Designing an antibody Fv against Wiskott-Aldrich syndrome protein

The starting design is an antibody Fv that rests, through its heavy chain, on a largely helical segment of human Wiskott-Aldrich syndrome protein. All structures here are computed, and every gain or loss in binding is a prediction rather than a measurement.

Target: GHMSGFKHVSHVGWDPQNGFDVNNLDPDLRSLFSRAGISEAQLTDAETSKLIYDFIEDQGGLEAVRQEMRRQ

Starting design: VH: EVKLVESGEGLVKPGGSLKLSCAASGFQFFVYAMSWVRQTPEKRLDWVAYIQAILNRKYYADTVKGRFTISRDNARNTLYLQMSSLKSEDTAMYYCTRGYPPRRTRVFAVWGTGTTVTVSS VL: DIVMTQSQKFMSTSVGDRVSVTCKASQNVGNKVAWYQQKSGQSPKVVIYSASTRASGVPDRFTGSGSGTDFTLTISNVQSEDLAEYFCHQGYSNSWTFGGGTKLEIK

Computed backbone of the complex, before any changes:
């Protein structure tokens, strides 16, 4: 990142209250979640979606997840 | 509530194969990393294999690489261990284990009851 | 692999005593050490993780300490139900390893 007005754009679109925005989900995440058997109900559930978000953060964020998906 | 139940015990000869299963219930299986840990007759604990949540990256102890395959079926809440080219040294009680939720230190927080594999002539 | 060494295979103690089980790592593992308790006929159970954090439901007479290479599980006011084998474990590398175990006997 650099100075004010620039934002890291790799955020996953997760909200603590509403989970993931399934209508504007990153295509790579959509593919991953589909392969992992994660339903839209789970993506929008506050508790379940937080576990998924924490997993992504533990990997190093969205770009780290994309890199691993490419290696597979 | 949280349960892990292993199955697939067997007596096999050296060079044989066996597949173990672990049925998980009481938690959201798909989001947890899972492992197999074994305990030898001498009571030594050996980690065997690990499979990551969601991305399914796999790691193996050197002693089983190329012979064992860990896998999971999230739709069935089941963890698997396919064992081949079995050796007498693989004789052990095999435990299915689950870690803590993401962002926690990797530990074997929940253990199943175990299933016995015996490799003997 | 990182070798975890528990130099005492057996330890004997009495109810009410304080006992320490030690574990040495062959290289620096930070605080990525856990301790497991296994009672006869049961599966192992985590009692300490991250070197010093007690797992849920573990009595506060169990304390973990150390970092780097030298780790200790201390049981104060030992109770008869603490009869078990205790294993340390490093979670630092992607090739996790256990110590050889220390069997605690209660007189």
């Amino acid at each position: 990142g650099h100075m004010s007005g620039f934002k890291h754009v790799s955020h996953v679109g997760w909200d603590p209250q509403n989970g993931f925005d399934v209508n504007n989900l990153d295509p790579d995440l959509r593919s991953l979640f589909s392969r992992a058997g994660i339903s839209e109900a789970q993506l929008t559930d506050a508790e379940t979606s937080k576990l998924i978000y924490d997993f992504i953060e533990d990997q190093g964020g969205l770009e780290a997840v994309r890199q691993e998906m490419r290696r597979q | 509530e949280v349960k892990l139940v292993e199955s697939g015990e067997g007596l096999v000869k050296p060079g044989g194969s066996l597949k173990l299963s672990c049925a998980a219930s009481g938690f959201q299986f798909f989001v947890y990393a899972m492992s197999w840990v074994r305990q030898t007759p001498e009571k030594r604990l050996d980690w065997v294999a690990y499979i990551q949540a969601i991305l399914n990256r796999k790691y193996y102890a050197d002693t089983v690489k190329g012979r064992f395959t860990i896998s999971r079926d999230n739709a069935r809440n089941t963890l698997y261990l396919q064992m081949s080219s079995l050796k007498s040294e693989d004789t052990a009680m095999y435990y299915c284990t689950r870690g803590y939720p993401p962002r926690r230190t990797r530990v074997f927080a929940v253990w199943g009851t175990g299933t016995t594999v015996t490799v003997s002539s | 692999d990182i070798v975890m060494t528990q130099s005492q295979k057996f330890m004997s103690t009495s109810v009410g005593d304080r006992v320490s089980v030690t574990c040495k790592a062959s290289q620096n593992v930070g605080n990525k050490v856990a301790w497991y308790q296994q009672k006869s006929g049961q599966s192992p159970k985590v009692v300490i993780y991250s070197a010093s954090t007690r797992a849920s439901g573990v009595p506060d007479r169990f304390t973990g300490s150390g970092s780097g290479t030298d780790f200790t599980l201390t049981i104060s006011n030992v109770q008869s139900e603490d009869l078990a084998e205790y294993f340390c474990h490093q979670g630092y590398s992607n090739s996790w390893t256990f110590g050889g175990g220390t069997k605690l006997e209660i007189k």

Numbering runs sequentially along each chain, and no light-chain residue is changed. Heavy-chain Phe30, Val31, Ile54 and Leu55 cover a hydrophobic patch formed by the target's Leu32, Ile38, Leu51, Ile52 and Phe55. Around it, heavy-chain Gln28 hydrogen-bonds to target Thr48, while heavy-chain Arg57 and Arg103 form salt bridges with target Glu68 and Asp54, respectively. Each round modifies the template, meaning the best design so far.

Round 1 makes heavy-chain Phe30Lys and Val31Leu in CDR-H1 and Pro102Gly in CDR-H3; the binder is predicted to outperform the template. Phe30 lay against target Ile38, Gln42, Thr48 and Ile52, whereas the lysine hydrogen-bonds to Gln42 and the Gly37 backbone. The larger Leu31 extends from target Leu51 to Ile38 and Ile52, and heavy-chain Tyr32 also reaches Leu51. Gly102 gives up the proline's contact with target Phe55, and the Asp54 salt bridge is among the other losses. Plausibly, lysine suits the polar rim while leucine covers the patch, but no change can be credited alone. All three are carried forward.

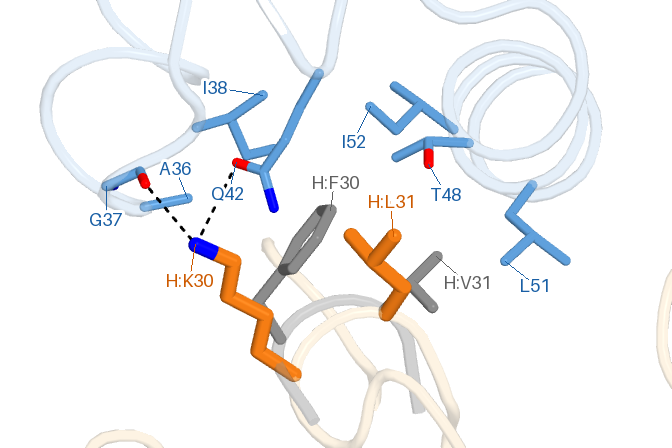
Heavy-chain Phe30Lys and Val31Leu near target Gly37, Ile38, Gln42 and Leu51, with old side chains gray, new ones orange and target residues blue. The close-ups each come from a single predicted structure, whose polar contacts are dashed; some don't hold up in repeat predictions, and the text doesn't count them.

In round 2, the heavy-chain Thr105Leu variant shows essentially unchanged predicted binding. Neither side chain at this CDR-H3 position holds a steady contact, so the added hydrophobic surface apparently finds no partner. The template stays.

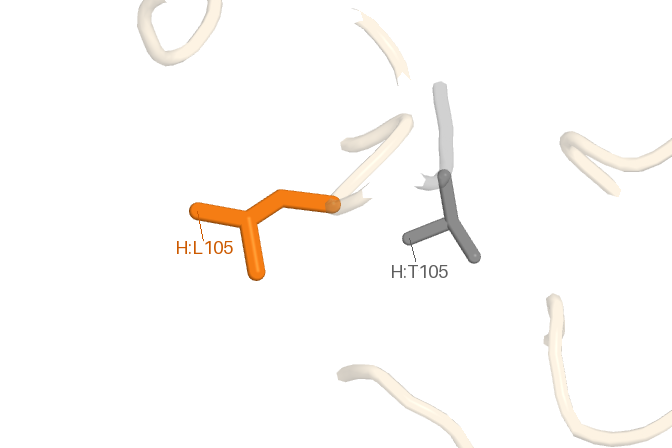
Heavy-chain Thr105Leu, with no target residue close enough to draw.

Round 3 combines heavy-chain Ile54Leu, Gly102Ala and Arg104Tyr, and the modelled binding is poorer. In CDR-H2, Ile54 touches target Leu32, Ile38, Ile52 and Phe55; leucine, which branches farther from the backbone, misses Ile52. Heavy-chain Lys30 also loses its bond to target Gln42. Ala102 only grazes the target and position 104 stays clear, so a looser fit at 54 is a reasonable suspect. The changes are dropped.

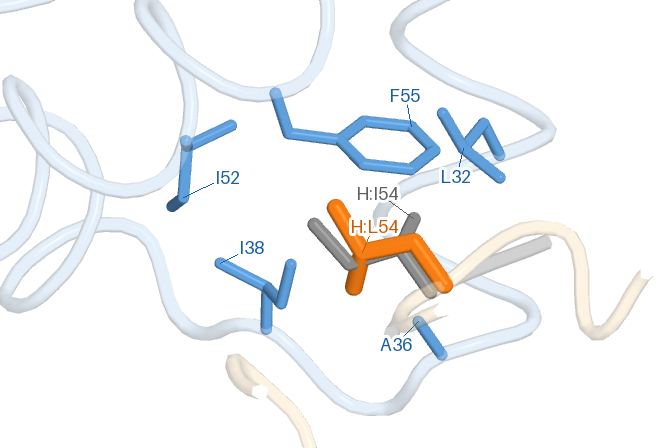
Heavy-chain Ile54Leu among target Leu32, Ile38, Ile52 and Phe55.

After heavy-chain Lys30Tyr in round 4, predicted binding falls sharply. The ring leans on target Ile38 and Gln42 but loses the lysine's hydrogen bonds. Heavy-chain Leu31 leaves target Ile52 and heavy-chain Tyr32 leaves target Leu51, and contacts gained elsewhere do not compensate. This single change suggests that the rim prefers a flexible hydrogen-bond donor to a bulky ring. Lys30 stays.

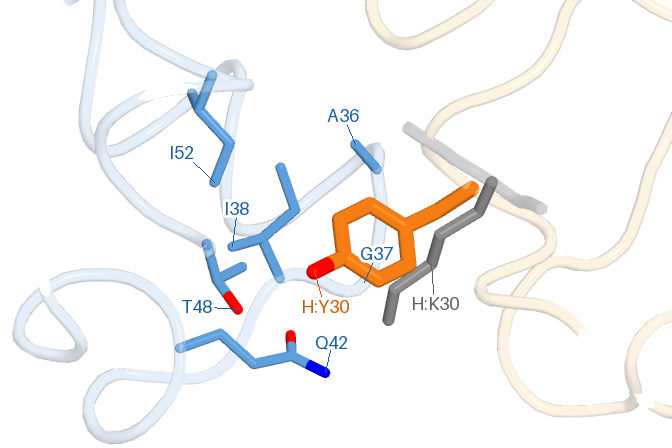
Heavy-chain Lys30Tyr beside target Gly37, Ile38 and Gln42.

Round 5 assesses heavy-chain Arg57Tyr, Pro101Val and Arg103Asn; the binder is expected to underperform the template by a wide margin. Tyr57 contacts target Glu68 and hydrogen-bonds to Arg71, removing a nearby like charge but also the Glu68 salt bridge. Val101 adds target Asp54 and Phe55 to the proline's contact with Leu51, and position 103 still just brushes Asp58. The lost bridge or a less rigid CDR-H3 may outweigh these new contacts. Nothing is kept.

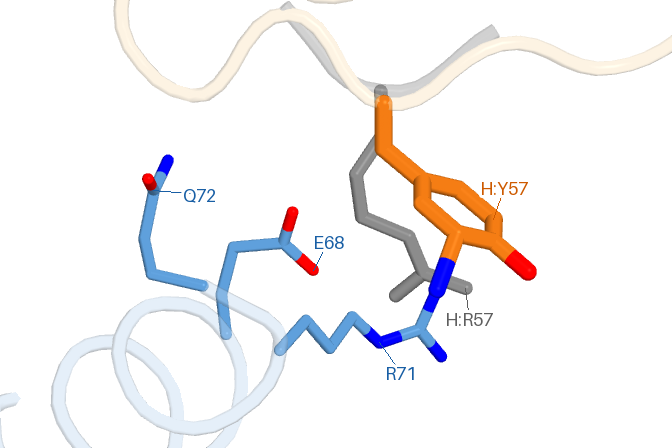
Heavy-chain Arg57Tyr near target Glu68 and Arg71.

The round 6 variant, with heavy-chain Leu31His, Leu55Thr and Arg57Thr, shows greatly reduced predicted binding. No reliable placement emerges, so its contacts are unknown. In the template, Leu31 covers target Ile38, Leu51 and Ile52, Leu55 lies against target Leu32, Phe55, Gln59 and Glu68, and Arg57 pairs with Glu68. Making both leucines polar while removing that charge probably takes away too much support, and the template stands.

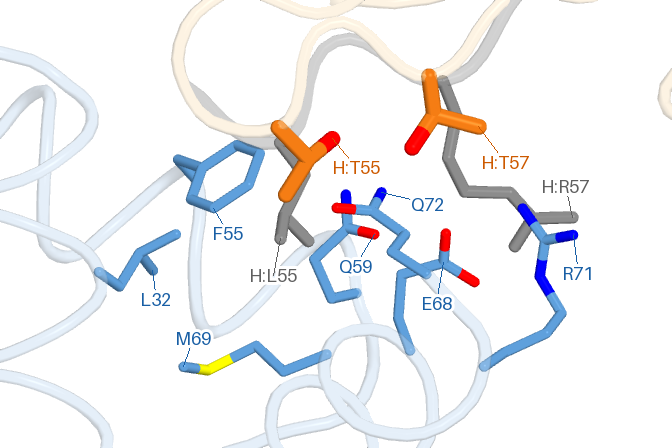
Heavy-chain Leu55Thr and Arg57Thr, laid onto the earlier design's pose near target Leu32, Phe55 and Glu68.

In round 7, the heavy-chain Tyr100Gly variant shows about the same computed binding. Neither residue steadily touches the target, which suggests that this CDR-H3 ring is dispensable. The template keeps its tyrosine.

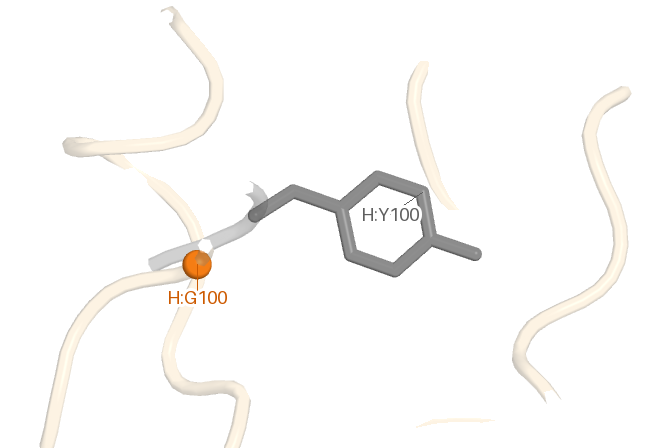
Heavy-chain Tyr100Gly, with no target residue within drawing range.

Following heavy-chain Arg57Lys, Pro101Leu and Arg104Tyr in round 8, predicted binding is reduced. Lys57 keeps the salt bridge to target Glu68, Leu101 touches target Leu51 as the proline did, and position 104 remains out of contact. The contacts do not explain the decline, and the changes are set aside.

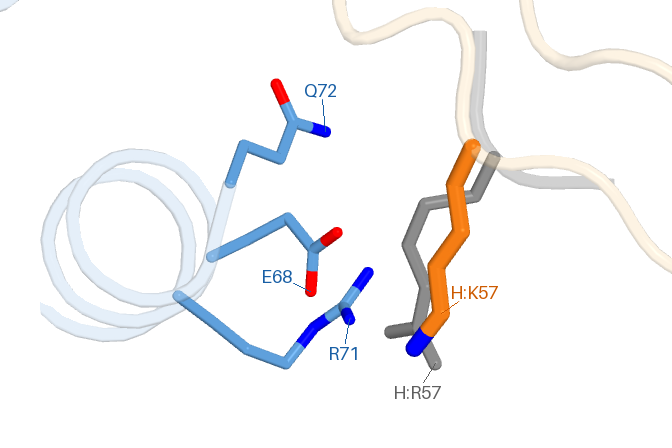
Heavy-chain Arg57Lys near target Glu68 and Arg71.

Round 9 tests heavy-chain Gln52Ser in CDR-H2, and the binder is predicted to outperform the template. The glutamine hydrogen-bonded to target Gln59; the short serine only skims Gln59 and Phe55. Heavy-chain Arg57 now bonds to Gln59 instead, while heavy-chain Leu55 loses touch with it. Heavy-chain Lys30 exchanges target Gln42 for the Ala36 backbone. The smaller residue may give its neighbors room to settle, so giving up a hydrogen bond need not be costly. Ser52 joins the template.

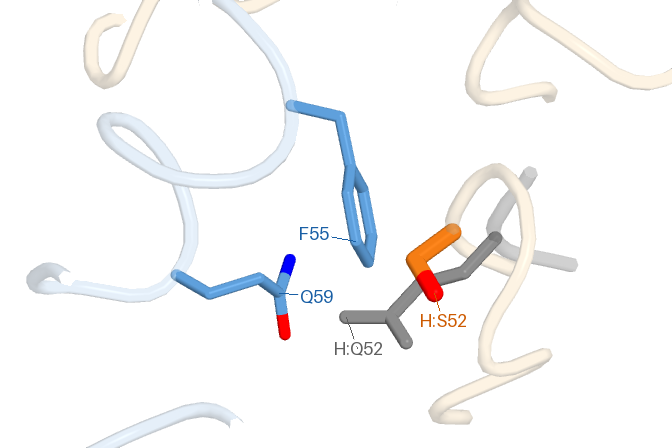
Heavy-chain Gln52Ser beside target Phe55 and Gln59.

The round 10 variant carries heavy-chain Lys30Gln, Ile54Leu and Pro101Lys and shows much weaker modelled binding. Gln30 bonds to target Gly37 and Gln42 but loses the Ala36 backbone. Leu54 leaves target Ile38 and Ile52, picking up Phe33. New salt bridges join heavy-chain Lys101 to target Glu47 and heavy-chain Arg103 to target Asp58, yet heavy-chain Leu31 and Tyr32 lose target Leu51, and heavy-chain Gln28 loses target Thr48. Peripheral charge pairs seem a poor trade for central packing, and none of this is retained.

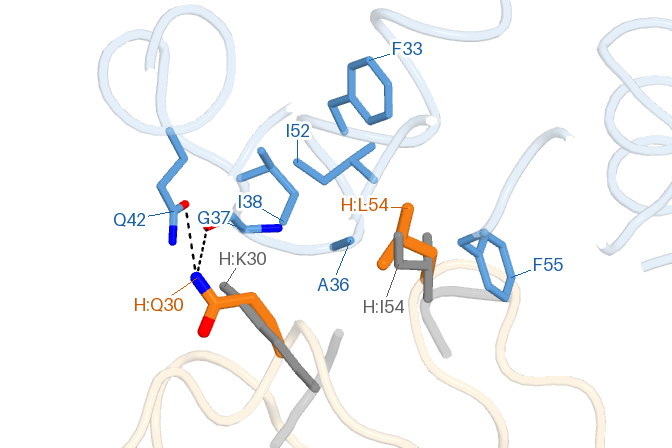
Heavy-chain Ile54Leu and Lys30Gln near target Phe33, Gly37, Ile38, Gln42 and Ile52.

With heavy-chain Tyr32Phe, Arg57Asp and Gly102Lys, the round 11 variant shows far poorer predicted binding. Phe32 preserves the contact with target Leu51, and Lys102 rests against target Asp54. Asp57, however, loses the bonds to target Gln59 and Glu68 and puts a negative charge beside that glutamate. The backbone hydrogen bond from heavy-chain Leu55 to target Gln72 also disappears. Charge reversal is the likeliest cause, though it is not isolated. The template is unaltered.

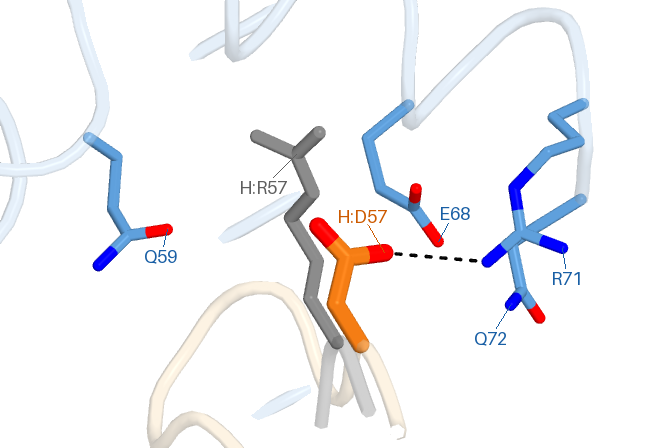
Heavy-chain Arg57Asp near target Gln59, Glu68 and Arg71.

Predicted binding after heavy-chain Leu31Gly, Tyr50Thr and Ile54Tyr in round 12 is greatly reduced. The variant cannot be placed with confidence. Glycine removes the side chain that covered target Leu51, and tyrosine may be too bulky for the site Ile54 filled; Tyr50 had only a marginal contact with target Asp58. Disruption of the hydrophobic core is a plausible reading, and the changes are discarded.

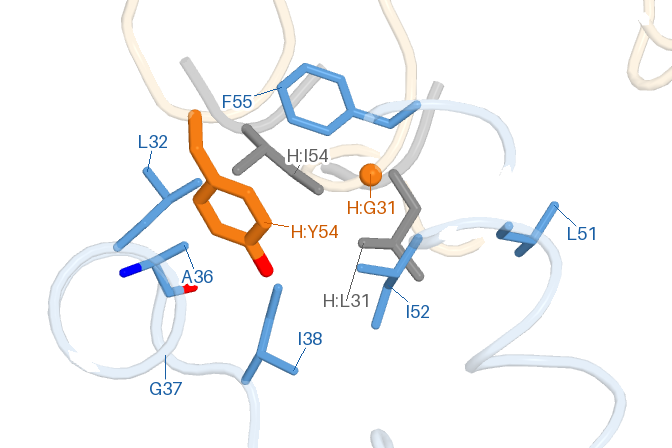
Heavy-chain Ile54Tyr and Leu31Gly, laid onto the earlier design's pose near target Leu32, Ile38, Leu51, Ile52 and Phe55.

Round 13 assesses heavy-chain Ile54Leu, Gly102Phe and Arg106Lys; the binder is expected to underperform the template. Leu54 retains target Ile38 and Phe55 but loses Leu32 and Ile52, although heavy-chain Ala53 gains contact with Phe55. Phe102 scarcely reaches target Asp58, and Lys106 loses the arginine's salt bridge to it. Either loss could matter. Leucine at 54 has missed target Ile52 each time, always alongside other changes. The template stays.

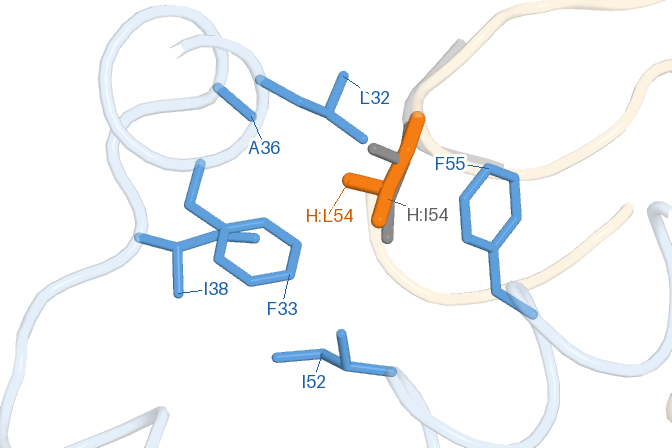
Heavy-chain Ile54Leu among target Leu32, Ile38, Ile52 and Phe55.

In round 14, the variant with heavy-chain Tyr100Gly, Arg103Lys and Thr105Leu shows improved predicted binding. Unlike the threonine, Leu105 lies against target Asp54 and Asp58. Lys103 loses a faint contact with Asp58, Gly100 stays clear, and heavy-chain Pro101 leaves target Leu51. Tyr100Gly and Thr105Leu were each neutral on an earlier template, so the gain may reflect a rearranged loop, the lysine or the Ser52 background. All three enter the template.

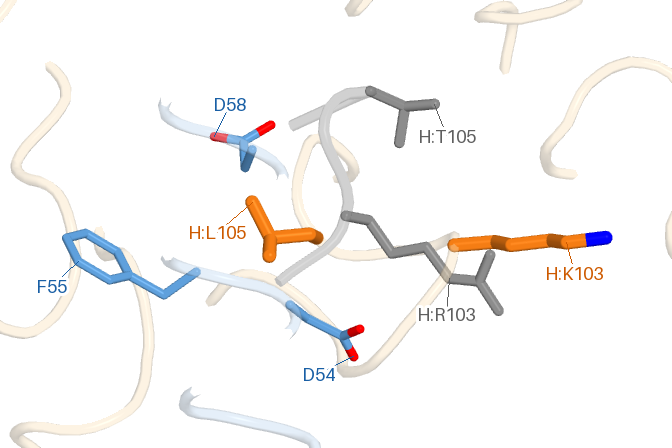
Heavy-chain Thr105Leu and Arg103Lys near target Asp54, Phe55 and Asp58, with the old binder laid onto the new pose.

Round 15 brings heavy-chain Lys58Thr in CDR-H2 with Arg104Leu and Val107Ala in CDR-H3, and the variant shows better computed binding. None of these positions steadily touches the target before or after, so the contacts offer no explanation; an effect through loop shape or reduced positive charge is conjecture. The changes are kept.

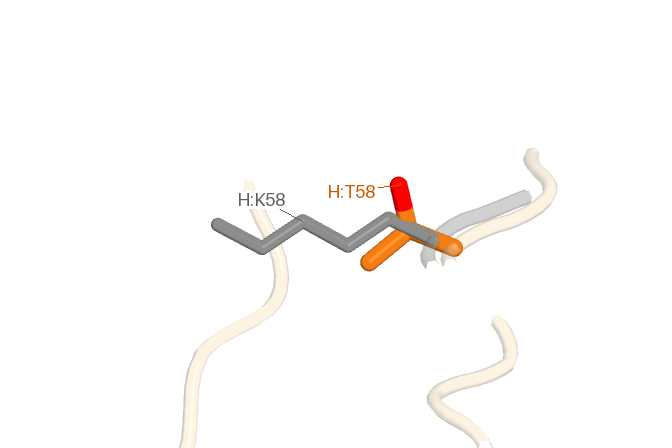
Heavy-chain Lys58Thr, with no target residue near enough to draw.

The round 15 design is the best overall, with a confidently modelled interface and far better predicted binding than the start. It carries heavy-chain Phe30Lys, Val31Leu, Gln52Ser, Lys58Thr, Tyr100Gly, Pro102Gly, Arg103Lys, Arg104Leu, Thr105Leu and Val107Ala.

Final design: VH: EVKLVESGEGLVKPGGSLKLSCAASGFQFKLYAMSWVRQTPEKRLDWVAYISAILNRTYYADTVKGRFTISRDNARNTLYLQMSSLKSEDTAMYYCTRGGPGKLLRAFAVWGTGTTVTVSS VL: DIVMTQSQKFMSTSVGDRVSVTCKASQNVGNKVAWYQQKSGQSPKVVIYSASTRASGVPDRFTGSGSGTDFTLTISNVQSEDLAEYFCHQGYSNSWTFGGGTKLEIK

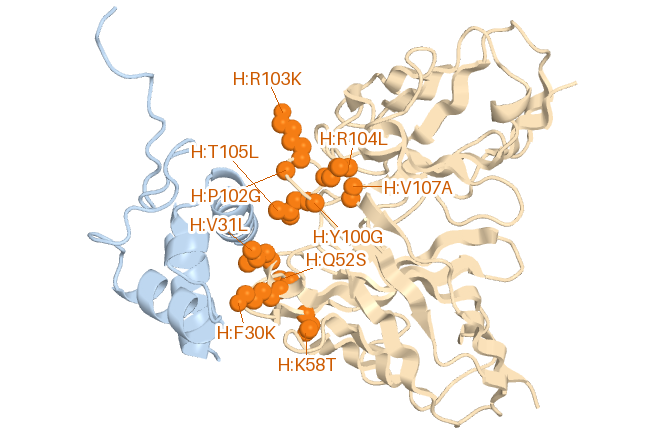
The whole final complex, with the target pale blue, the binder pale orange and side chains that differ from the start as orange spheres.

For this target, the predictions favor close-fitting aliphatic side chains on the hydrophobic patch. Heavy-chain Ile54 and Leu55 cover target Leu32 and Phe55, with Ile54 also reaching Ile38 and Ile52, while heavy-chain Leu31, helped by the Tyr32 ring, covers target Leu51. At the rim they favor hydrogen-bond donors and positive charges: heavy-chain Gln28 for target Gln42 and Thr48, Lys30 for the target's Ala36 and Gly37 backbone, Arg57 for target Gln59 and Glu68, and Arg106 for target Asp58. A small serine suits heavy-chain position 52, and Leu105 can rest along target Asp54 and Asp58.

The predictions argue against tyrosine at heavy-chain position 30. Less directly, since the changes came in groups, they discourage replacing Ile54, Arg57 or Pro101, shrinking the core leucines or making them polar, and placing an acid beside target Glu68.